# Side-chain substitutions in a minibinder against a Hahella anti-sigma factor antagonist

A largely helical protein surface poses a problem of fit and solvation: a binder must cover its nonpolar side chains while leaving the neighboring charged groups either paired or in water. The target here, an anti-sigma factor antagonist from an unclassified Hahella, presents such a mixture to a 71-residue minibinder. Every structure and every effect on binding described here comes from computation, not measurement.

Target sequence, possibly a single domain of the protein: MNITEYSCNDYLVIALDGTFDANAVQHCREQLEESALNHVGGVAFDLSDVSFMDSSGIGALVFIYKQLHANRRQMALVGLQGQPQRLATLLRIDRTILSFDTMKSFIALQQPVQEQRA

Starting binder sequence: MSLREFLRRLFSDEEIERIFRRVEKRFPGEEAEYVIIVEFIMLLAERPDGDEEEVDEIVERFLEILFKDVQ

The predicted pose of the binder on its target:
């Protein structure tokens, strides 16, 4: 699994590419936590290139969510599709954590425009 | 009620302990609990005789842990 990090307005975007499973979490958990928890603003996980996710991937995301939430920081999930979307729906994570279909829709919400459709 | 006691209502002791041991070796305390609960939700959802009420109970337990500090 590959990780790309970049800023989008006040959000740190963490883009994941590949499988987000126990092996991936073992290798990247410290990086993800350090990046997300040390950032000042919100965090968005771009999951659009994640083809598979299991309990380990969910656990890592939930842990980070709870730490960010405890510090009044927002977390968003972007681009869930396929098996990861089905898992998120089973667990009701897509109704619990802010979720956006695409990075385009996420970016549109972050822009300082006078009117946005709700 | 502990997570183990809750799960004994739906799963065998052997299955419960095997998953707990595997996950706790890889994940720290609180994170392990999330991973364990998701494992059992996935197991129930895959069962051909799965009871929607049983899946709902475990999902509600997961959401309780997730939402505990939202209030």

In the starting model, binder helices 3 and 4 lie across a nonpolar patch that includes the target's Ile58, Val62, Phe63, Leu90 and Leu91, bordered by its Arg29, Lys66 and Arg92. The end of binder helix 2 and the following loop reach the target's Ala22 to Arg29. Each round makes substitutions in the incumbent, the best design so far, and is judged against it.

## The end of helix 2 and the face of helix 3

Round 1 introduces R26Y/L63V, and predicted affinity is essentially unchanged. Binder Arg26 hydrogen-bonds to the target's Gln26 and to the backbone of its Ala22, whereas tyrosine only grazes its Gln26 and Arg29. On helix 4, Val63 rests against the target's Arg92 as leucine does. The lost hydrogen bonds may be worth little at an edge where water can replace them. The incumbent stays.

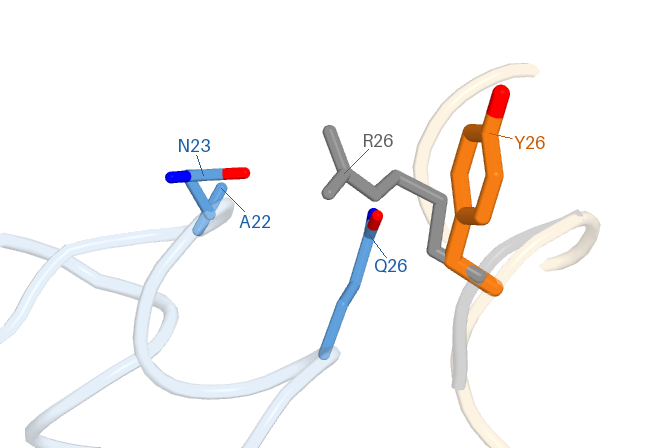
R26Y beside the target's Ala22, Asn23 and Gln26, with the old side chain in gray, the new one in orange and target residues in blue. These views use one predicted model apiece and draw its polar contacts as dashes; the text goes by what most predictions agree on, which may be fewer bonds.

With V35L/V38I in round 2, computed binding goes down sharply. Both substitutions enlarge side chains on helix 3. Binder residue 35 moves from the target's Ser55 to its Ser56, while Ile38 keeps the valine's contacts with the target's Ser55, Ile58 and Leu91. Farther away, binder Tyr34 and Phe62 lose the target's Val62. Added bulk may disturb the seating of the helix, and the pair is discarded.

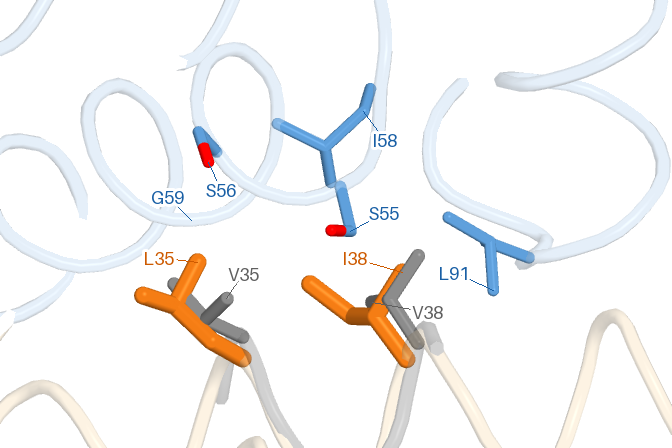
V35L and V38I with the target's Ser55, Ser56, Ile58, Gly59 and Leu91.

Round 3, E31L/K68R/V70M, is predicted to boost binding. Binder Glu31 places a carboxylate against the target's Gly59 and Phe63, close to the like charge of its Glu33. Leucine keeps that packing, adds the target's Arg29 and removes the repulsion. In the binder's tail, Arg68 sits near the similarly positive target Lys66, and residue 70 shifts from the target's His69 to that lysine. Replacing the poorly placed acid is a plausible source of the gain, although its effect is not isolated. All three substitutions enter the incumbent.

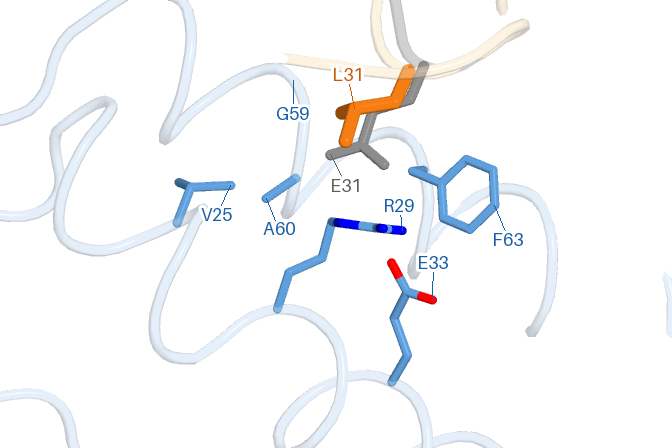
E31L among the target's Val25, Arg29, Glu33, Gly59, Ala60 and Phe63.

In round 4, V35Y/F67Q greatly decreases predicted affinity. Binder Val35 lies against the target's Ser55 and Ser56, and Phe67 on helix 4 against its Tyr65 and Thr96. The variant cannot be placed with confidence, so its contacts are unknown. A tyrosine ring may be too large beside the serines, and glutamine also removes aromatic surface from helix 4. Neither is kept.

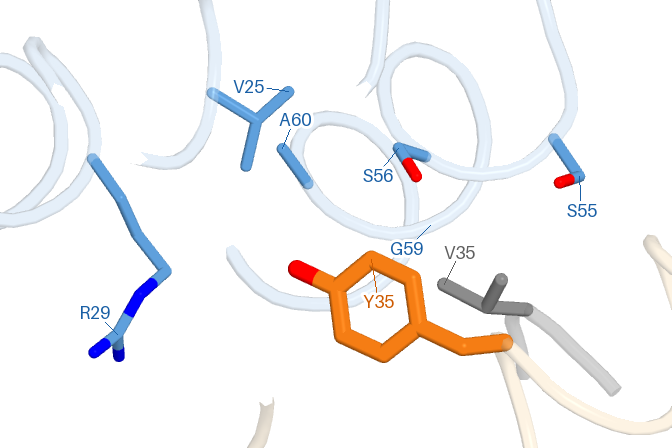
V35Y near the target's Val25, Arg29, Ser55, Ser56, Gly59 and Ala60.

V35A/F62I, in round 5, is predicted to diminish binding severely. Again the model gives no reliable arrangement of the complex. Alanine would withdraw packing from the target's Ser55 and Ser56, and isoleucine replaces the binder ring that reaches its Ile93. Underfilling either site could account for the loss, and the incumbent is retained.

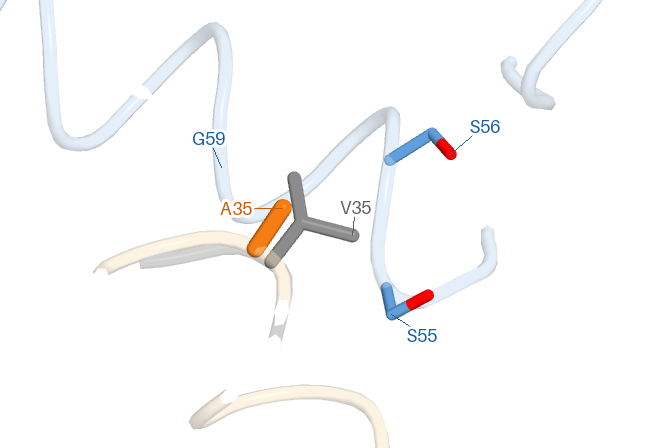
V35A, laid onto the earlier design's pose, with the target's Ser55, Ser56 and Gly59.

Computed binding goes far down for Y34F/V35F/V59Y in round 6. Phenylalanine lacks the hydroxyl with which binder Tyr34 can hydrogen-bond to the target's Lys66. The other substitutions put rings where binder Val35 meets the target's serines and binder Val59 meets its Arg92. Crowding is a reasonable guess, but the binding geometry is too uncertain to confirm it. The set is dropped.

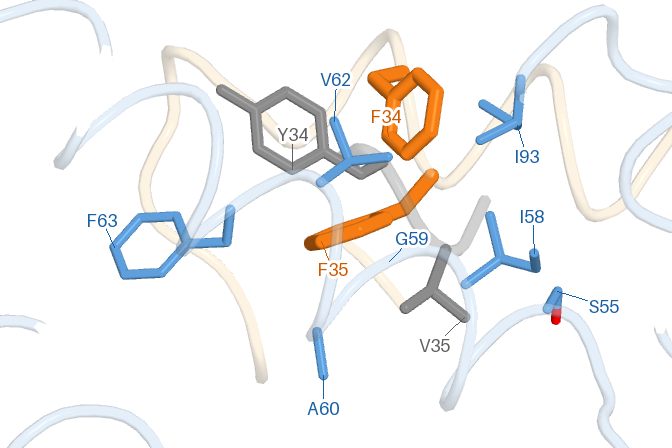
Y34F and V35F with the target's Ser55, Ile58, Gly59, Ala60, Val62, Phe63 and Ile93.

## The paired faces of helices 3 and 4

Round 7 brings V35T/L66E, and predicted affinity decreases steeply. Threonine resembles valine in shape and still touches the target's Ser55 and Ser56, but it trades a methyl group for a hydroxyl. Binder Glu66 gains a salt bridge and a backbone hydrogen bond with the target's Lys66, giving up leucine's contact with its Val62. Binder Leu31 also loses the target's Phe63. The new polar contacts apparently do not repay the loss of nonpolar surface, and neither substitution is adopted.

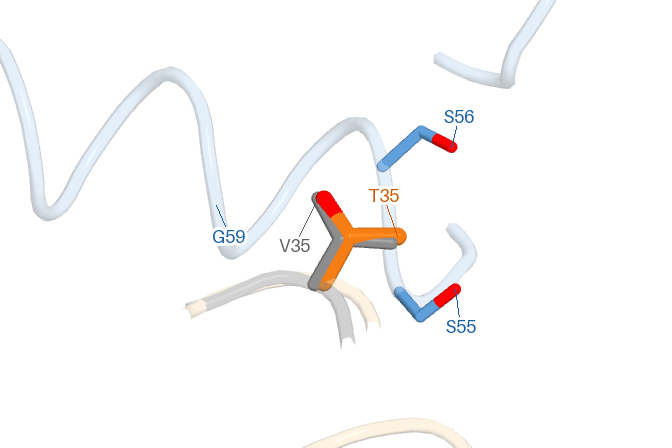
V35T against the target's Ser55, Ser56 and Gly59.

In round 8, L31W/I41L is predicted to diminish binding substantially. Binder Trp31 keeps the target's Arg29 and Phe63 and reaches its Val25 and Ala60, but leaves its Gly59. Binder Leu41 retains the target's Leu91 and loses its Leu90. Because glycine has no side chain, a partner can approach it closely, and the indole may fit that space less well than leucine. The incumbent stands.

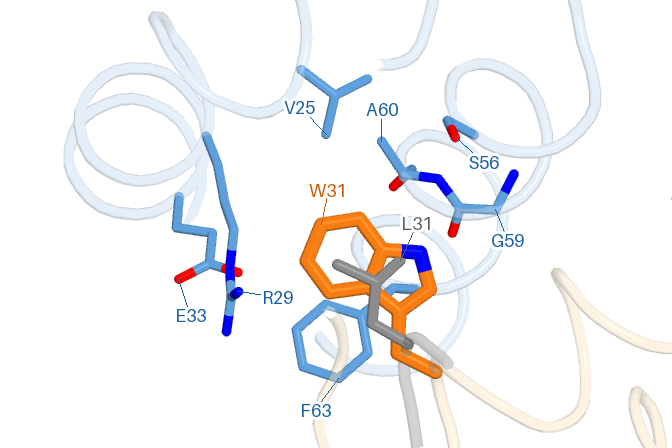
L31W with the target's Val25, Arg29, Glu33, Ser56, Gly59, Ala60 and Phe63.

For Y34G/F62A in round 9, computed binding goes down. Binder Tyr34 covers the target's Val62 and Phe63 and hydrogen-bonds to its Lys66, while binder Phe62 reaches its Ile93. Neither small replacement holds a lasting contact, and glycine also tends to destabilize helices. Binder Leu63 and Phe67 pick up nonpolar contacts nearby, which may cushion the loss. Both original rings are kept.

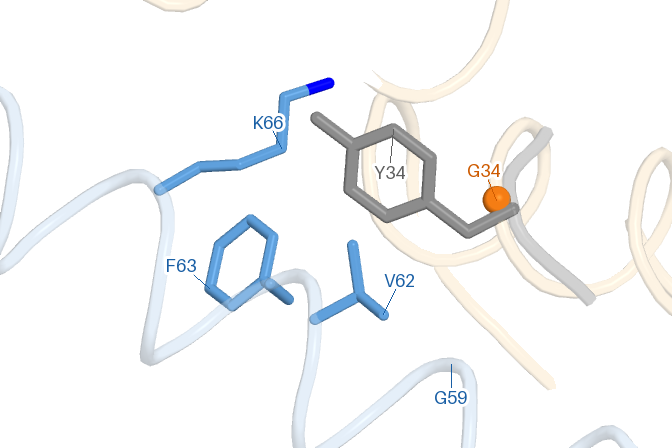
Y34G opposite the target's Gly59, Val62, Phe63 and Lys66.

With I41A/F67Y in round 10, predicted affinity increases. Binder Ala41 only brushes the target's Leu90 and Leu91, against which isoleucine packs, and Tyr67 leaves the target's Tyr65 and scarcely reaches its Thr96. Elsewhere, binder Glu30 gains the target's Lys66 and Met42 gains its Asp54, although other contacts lapse. The helices may settle more comfortably, but the contacts offer no clear explanation. The pair is carried forward.

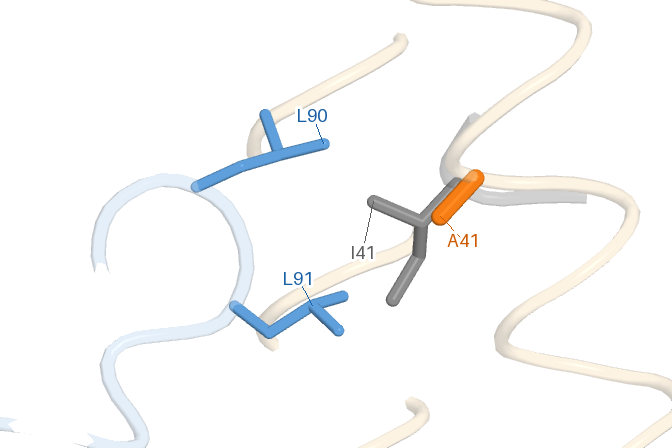
I41A beside the target's Leu90 and Leu91.

Round 11, L63Y/I65W, sends computed binding down by a wide margin. Binder Tyr63 keeps leucine's contact with the target's Arg92 and adds hydrogen bonds to its Thr96 and to the backbone of its Leu91 and Arg92. Trp65, like isoleucine, hardly meets the target's Lys66. Meanwhile, binder Phe62 loses the target's Leu91, Met42 its Asp54 and Met70 its Tyr65. The larger rings may gain hydrogen bonds at the expense of surrounding packing, and they are not retained.

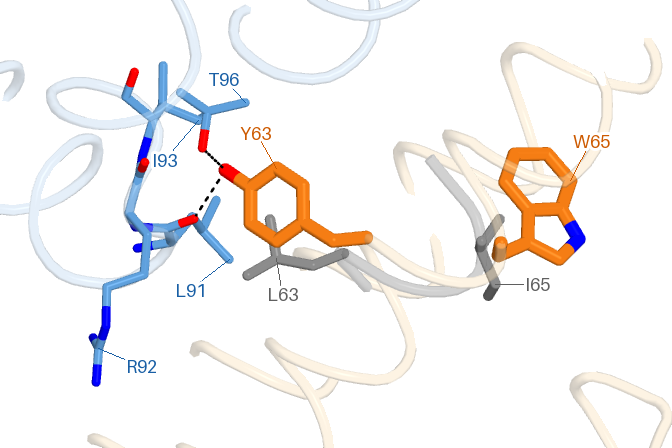
L63Y and I65W with the target's Leu91, Arg92, Ile93 and Thr96.

Y34L/V59L is predicted to diminish binding in round 12. Binder Leu34 still covers the target's Val62 and Phe63 but cannot hydrogen-bond to its Lys66. Leu59 meets the target's Leu91 and Arg92 as valine does, and binder Met42 loses the target's Asp54. The result suggests that tyrosine offers more than nonpolar bulk, though the enlargement at 59 could share responsibility. The incumbent is unchanged.

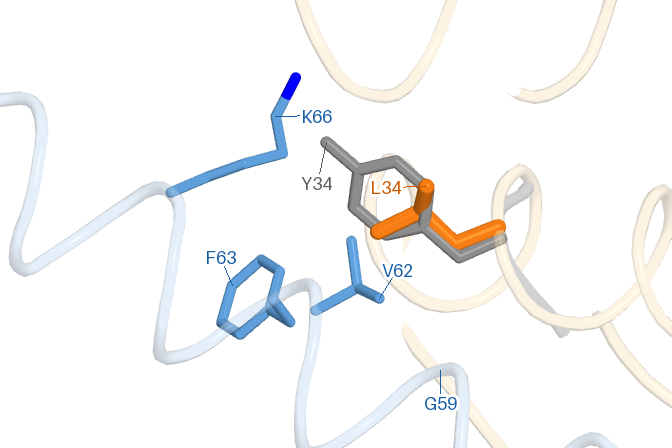
Y34L facing the target's Gly59, Val62, Phe63 and Lys66.

## The flanking loops and adjoining helical turns

Round 13 tests P28D/M70F, and computed binding holds about level. Binder Pro28 leans on the target's Arg29, whereas aspartate forms no stable contact despite its complementary charge. In the tail, Phe70 meets the target's Tyr65, Lys66 and His69 just as methionine does. Both loop positions appear to allow some variation, but the incumbent remains.

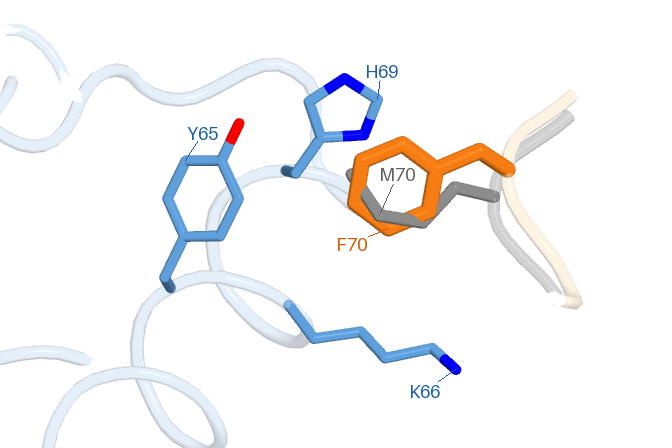
M70F alongside the target's Tyr65, Lys66 and His69.

In round 14, computed binding goes up with E30D/L66V. Shortening binder Glu30 removes its salt bridge to the target's Lys66, leaving Asp30 in only marginal contact with its Phe63. Binder Val66 keeps the target's Val62 and the backbone hydrogen bond to its Lys66, and adds its Tyr65. Binder Tyr34 now packs against that lysine. Closer packing may outweigh an exposed salt bridge, and both substitutions join the incumbent.

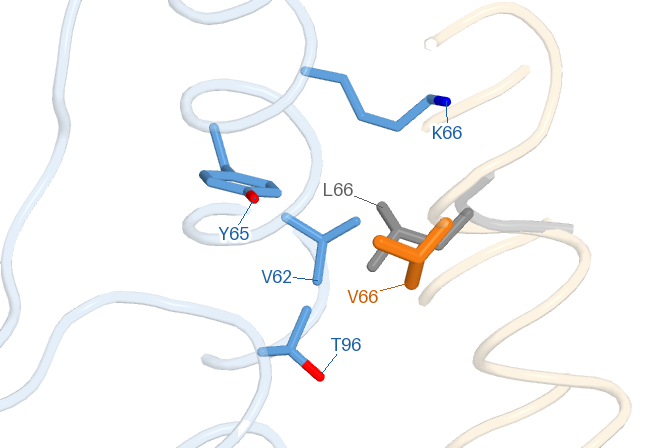
L66V with the target's Val62, Tyr65, Lys66 and Thr96.

Predicted affinity decreases markedly with Y34V/V38T/M70Y in round 15. Binder Val34 keeps the target's Val62 and gains its Gly59, but loses its Phe63 and Lys66. The more polar Thr38 gives up the target's Leu91, and Tyr70 trades the target's Tyr65 and His69 for its Lys66. Thinner coverage of the nonpolar patch is a likely cause, and the set is rejected.

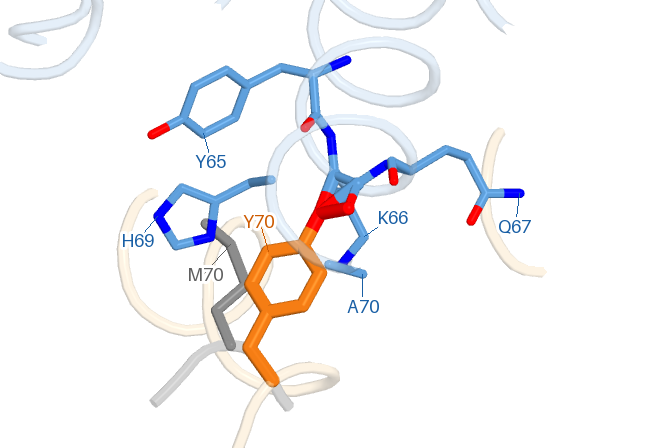
M70Y near the target's Tyr65, Lys66, Gln67, His69 and Ala70.

Round 16, L31F/E60Q, is predicted to diminish binding strongly. Binder Phe31 keeps all of leucine's partners and adds the target's Val25 and Ala60, while residue 60 remains at the fringe of the target's Arg92 as it loses its charge. The contacts alone do not explain the decline. Together with round 8, it hints that a ring at binder position 31 is too bulky, although weaker attraction to the arginine may contribute. Neither substitution is kept.

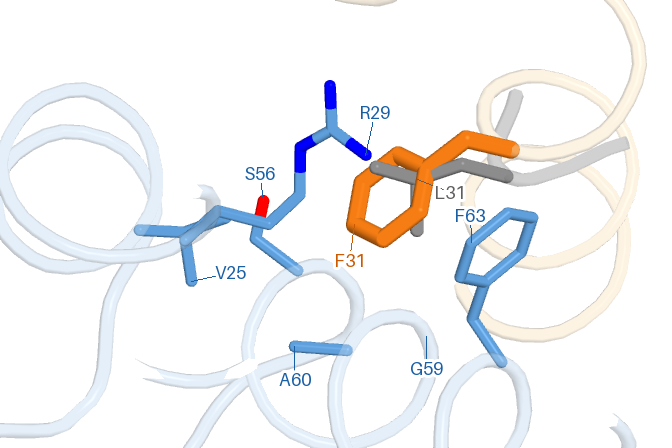
L31F among the target's Val25, Arg29, Ser56, Gly59, Ala60 and Phe63.

F27Y/E60D, in round 17, leaves predicted affinity about where it is. Binder Tyr27 keeps the target's Val25 and Ser56 and hydrogen-bonds to the serine, but loses phenylalanine's contacts with its Ala22 and Gln26. Binder Asp60 forms a salt bridge with the target's Arg92. Polar gains and packing losses may roughly cancel, and the incumbent stays.

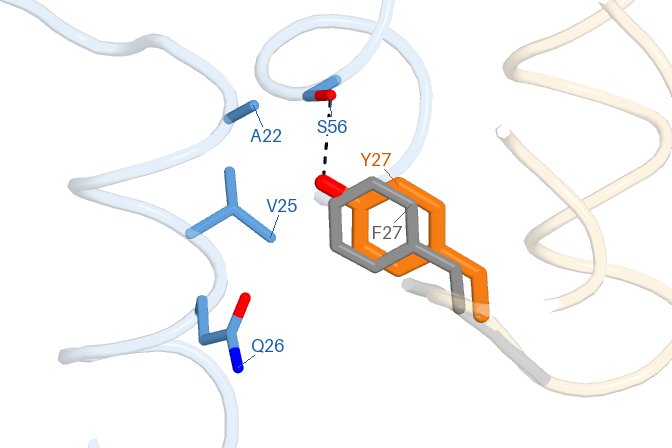
F27Y with the target's Ala22, Val25, Gln26 and Ser56.

## The assembled interface

The best design is that of round 14, which carries E30D/E31L/I41A/L66V/F67Y/K68R/V70M. Its predicted affinity is far above that of the starting binder, and its interface is modelled with confidence.

Final binder sequence: MSLREFLRRLFSDEEIERIFRRVEKRFPGDLAEYVIIVEFAMLLAERPDGDEEEVDEIVERFLEIVYRDMQ

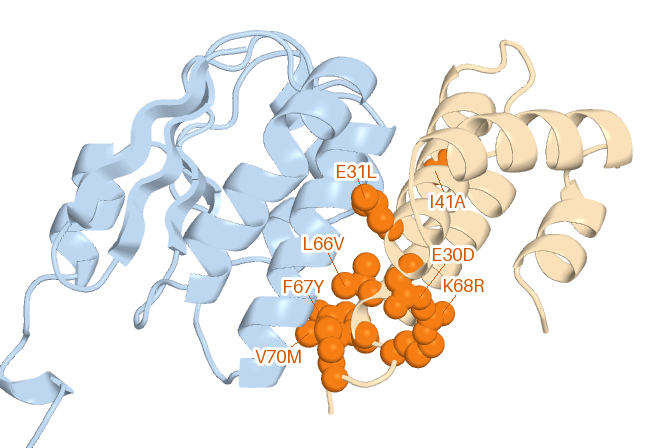
The whole final complex, with the target in pale blue, the binder in pale orange and side chains that differ from the start as orange spheres.

## What the target asks of a binder

The predictions favor a closely fitted, mostly nonpolar face on helix 3, with the caveat that every substitution is tested in combination. Binder position 31 suits leucine against the target's Gly59 and Phe63, in preference to an acid or an aromatic ring. Position 34 favors tyrosine, spanning the target's Val62, Phe63 and Lys66. Valine is favored at 35, over the target's Ser55 and Ser56, and at 38, over its Ile58 and Leu91. Every variant that alters binder position 34, 35 or 38 has lower computed binding, whereas alanine suffices at 41.

On helix 4, the predictions favor Val59 and Phe62 against the target's Leu91 region, a modest aliphatic residue at 63, and a compact nonpolar residue at 66 against the target's Val62 and Tyr65. Binder Asp56 pairs with the target's Arg92 and Glu39 hydrogen-bonds to its Ser55, though neither is varied. Binder positions 26 to 28 appear more permissive, and position 70 accepts methionine or phenylalanine.

The changes to avoid, on these predictions, are adding bulk to the central face, stripping out the rings at 34 and 62, and giving up nonpolar packing to obtain a hydrogen bond or salt bridge.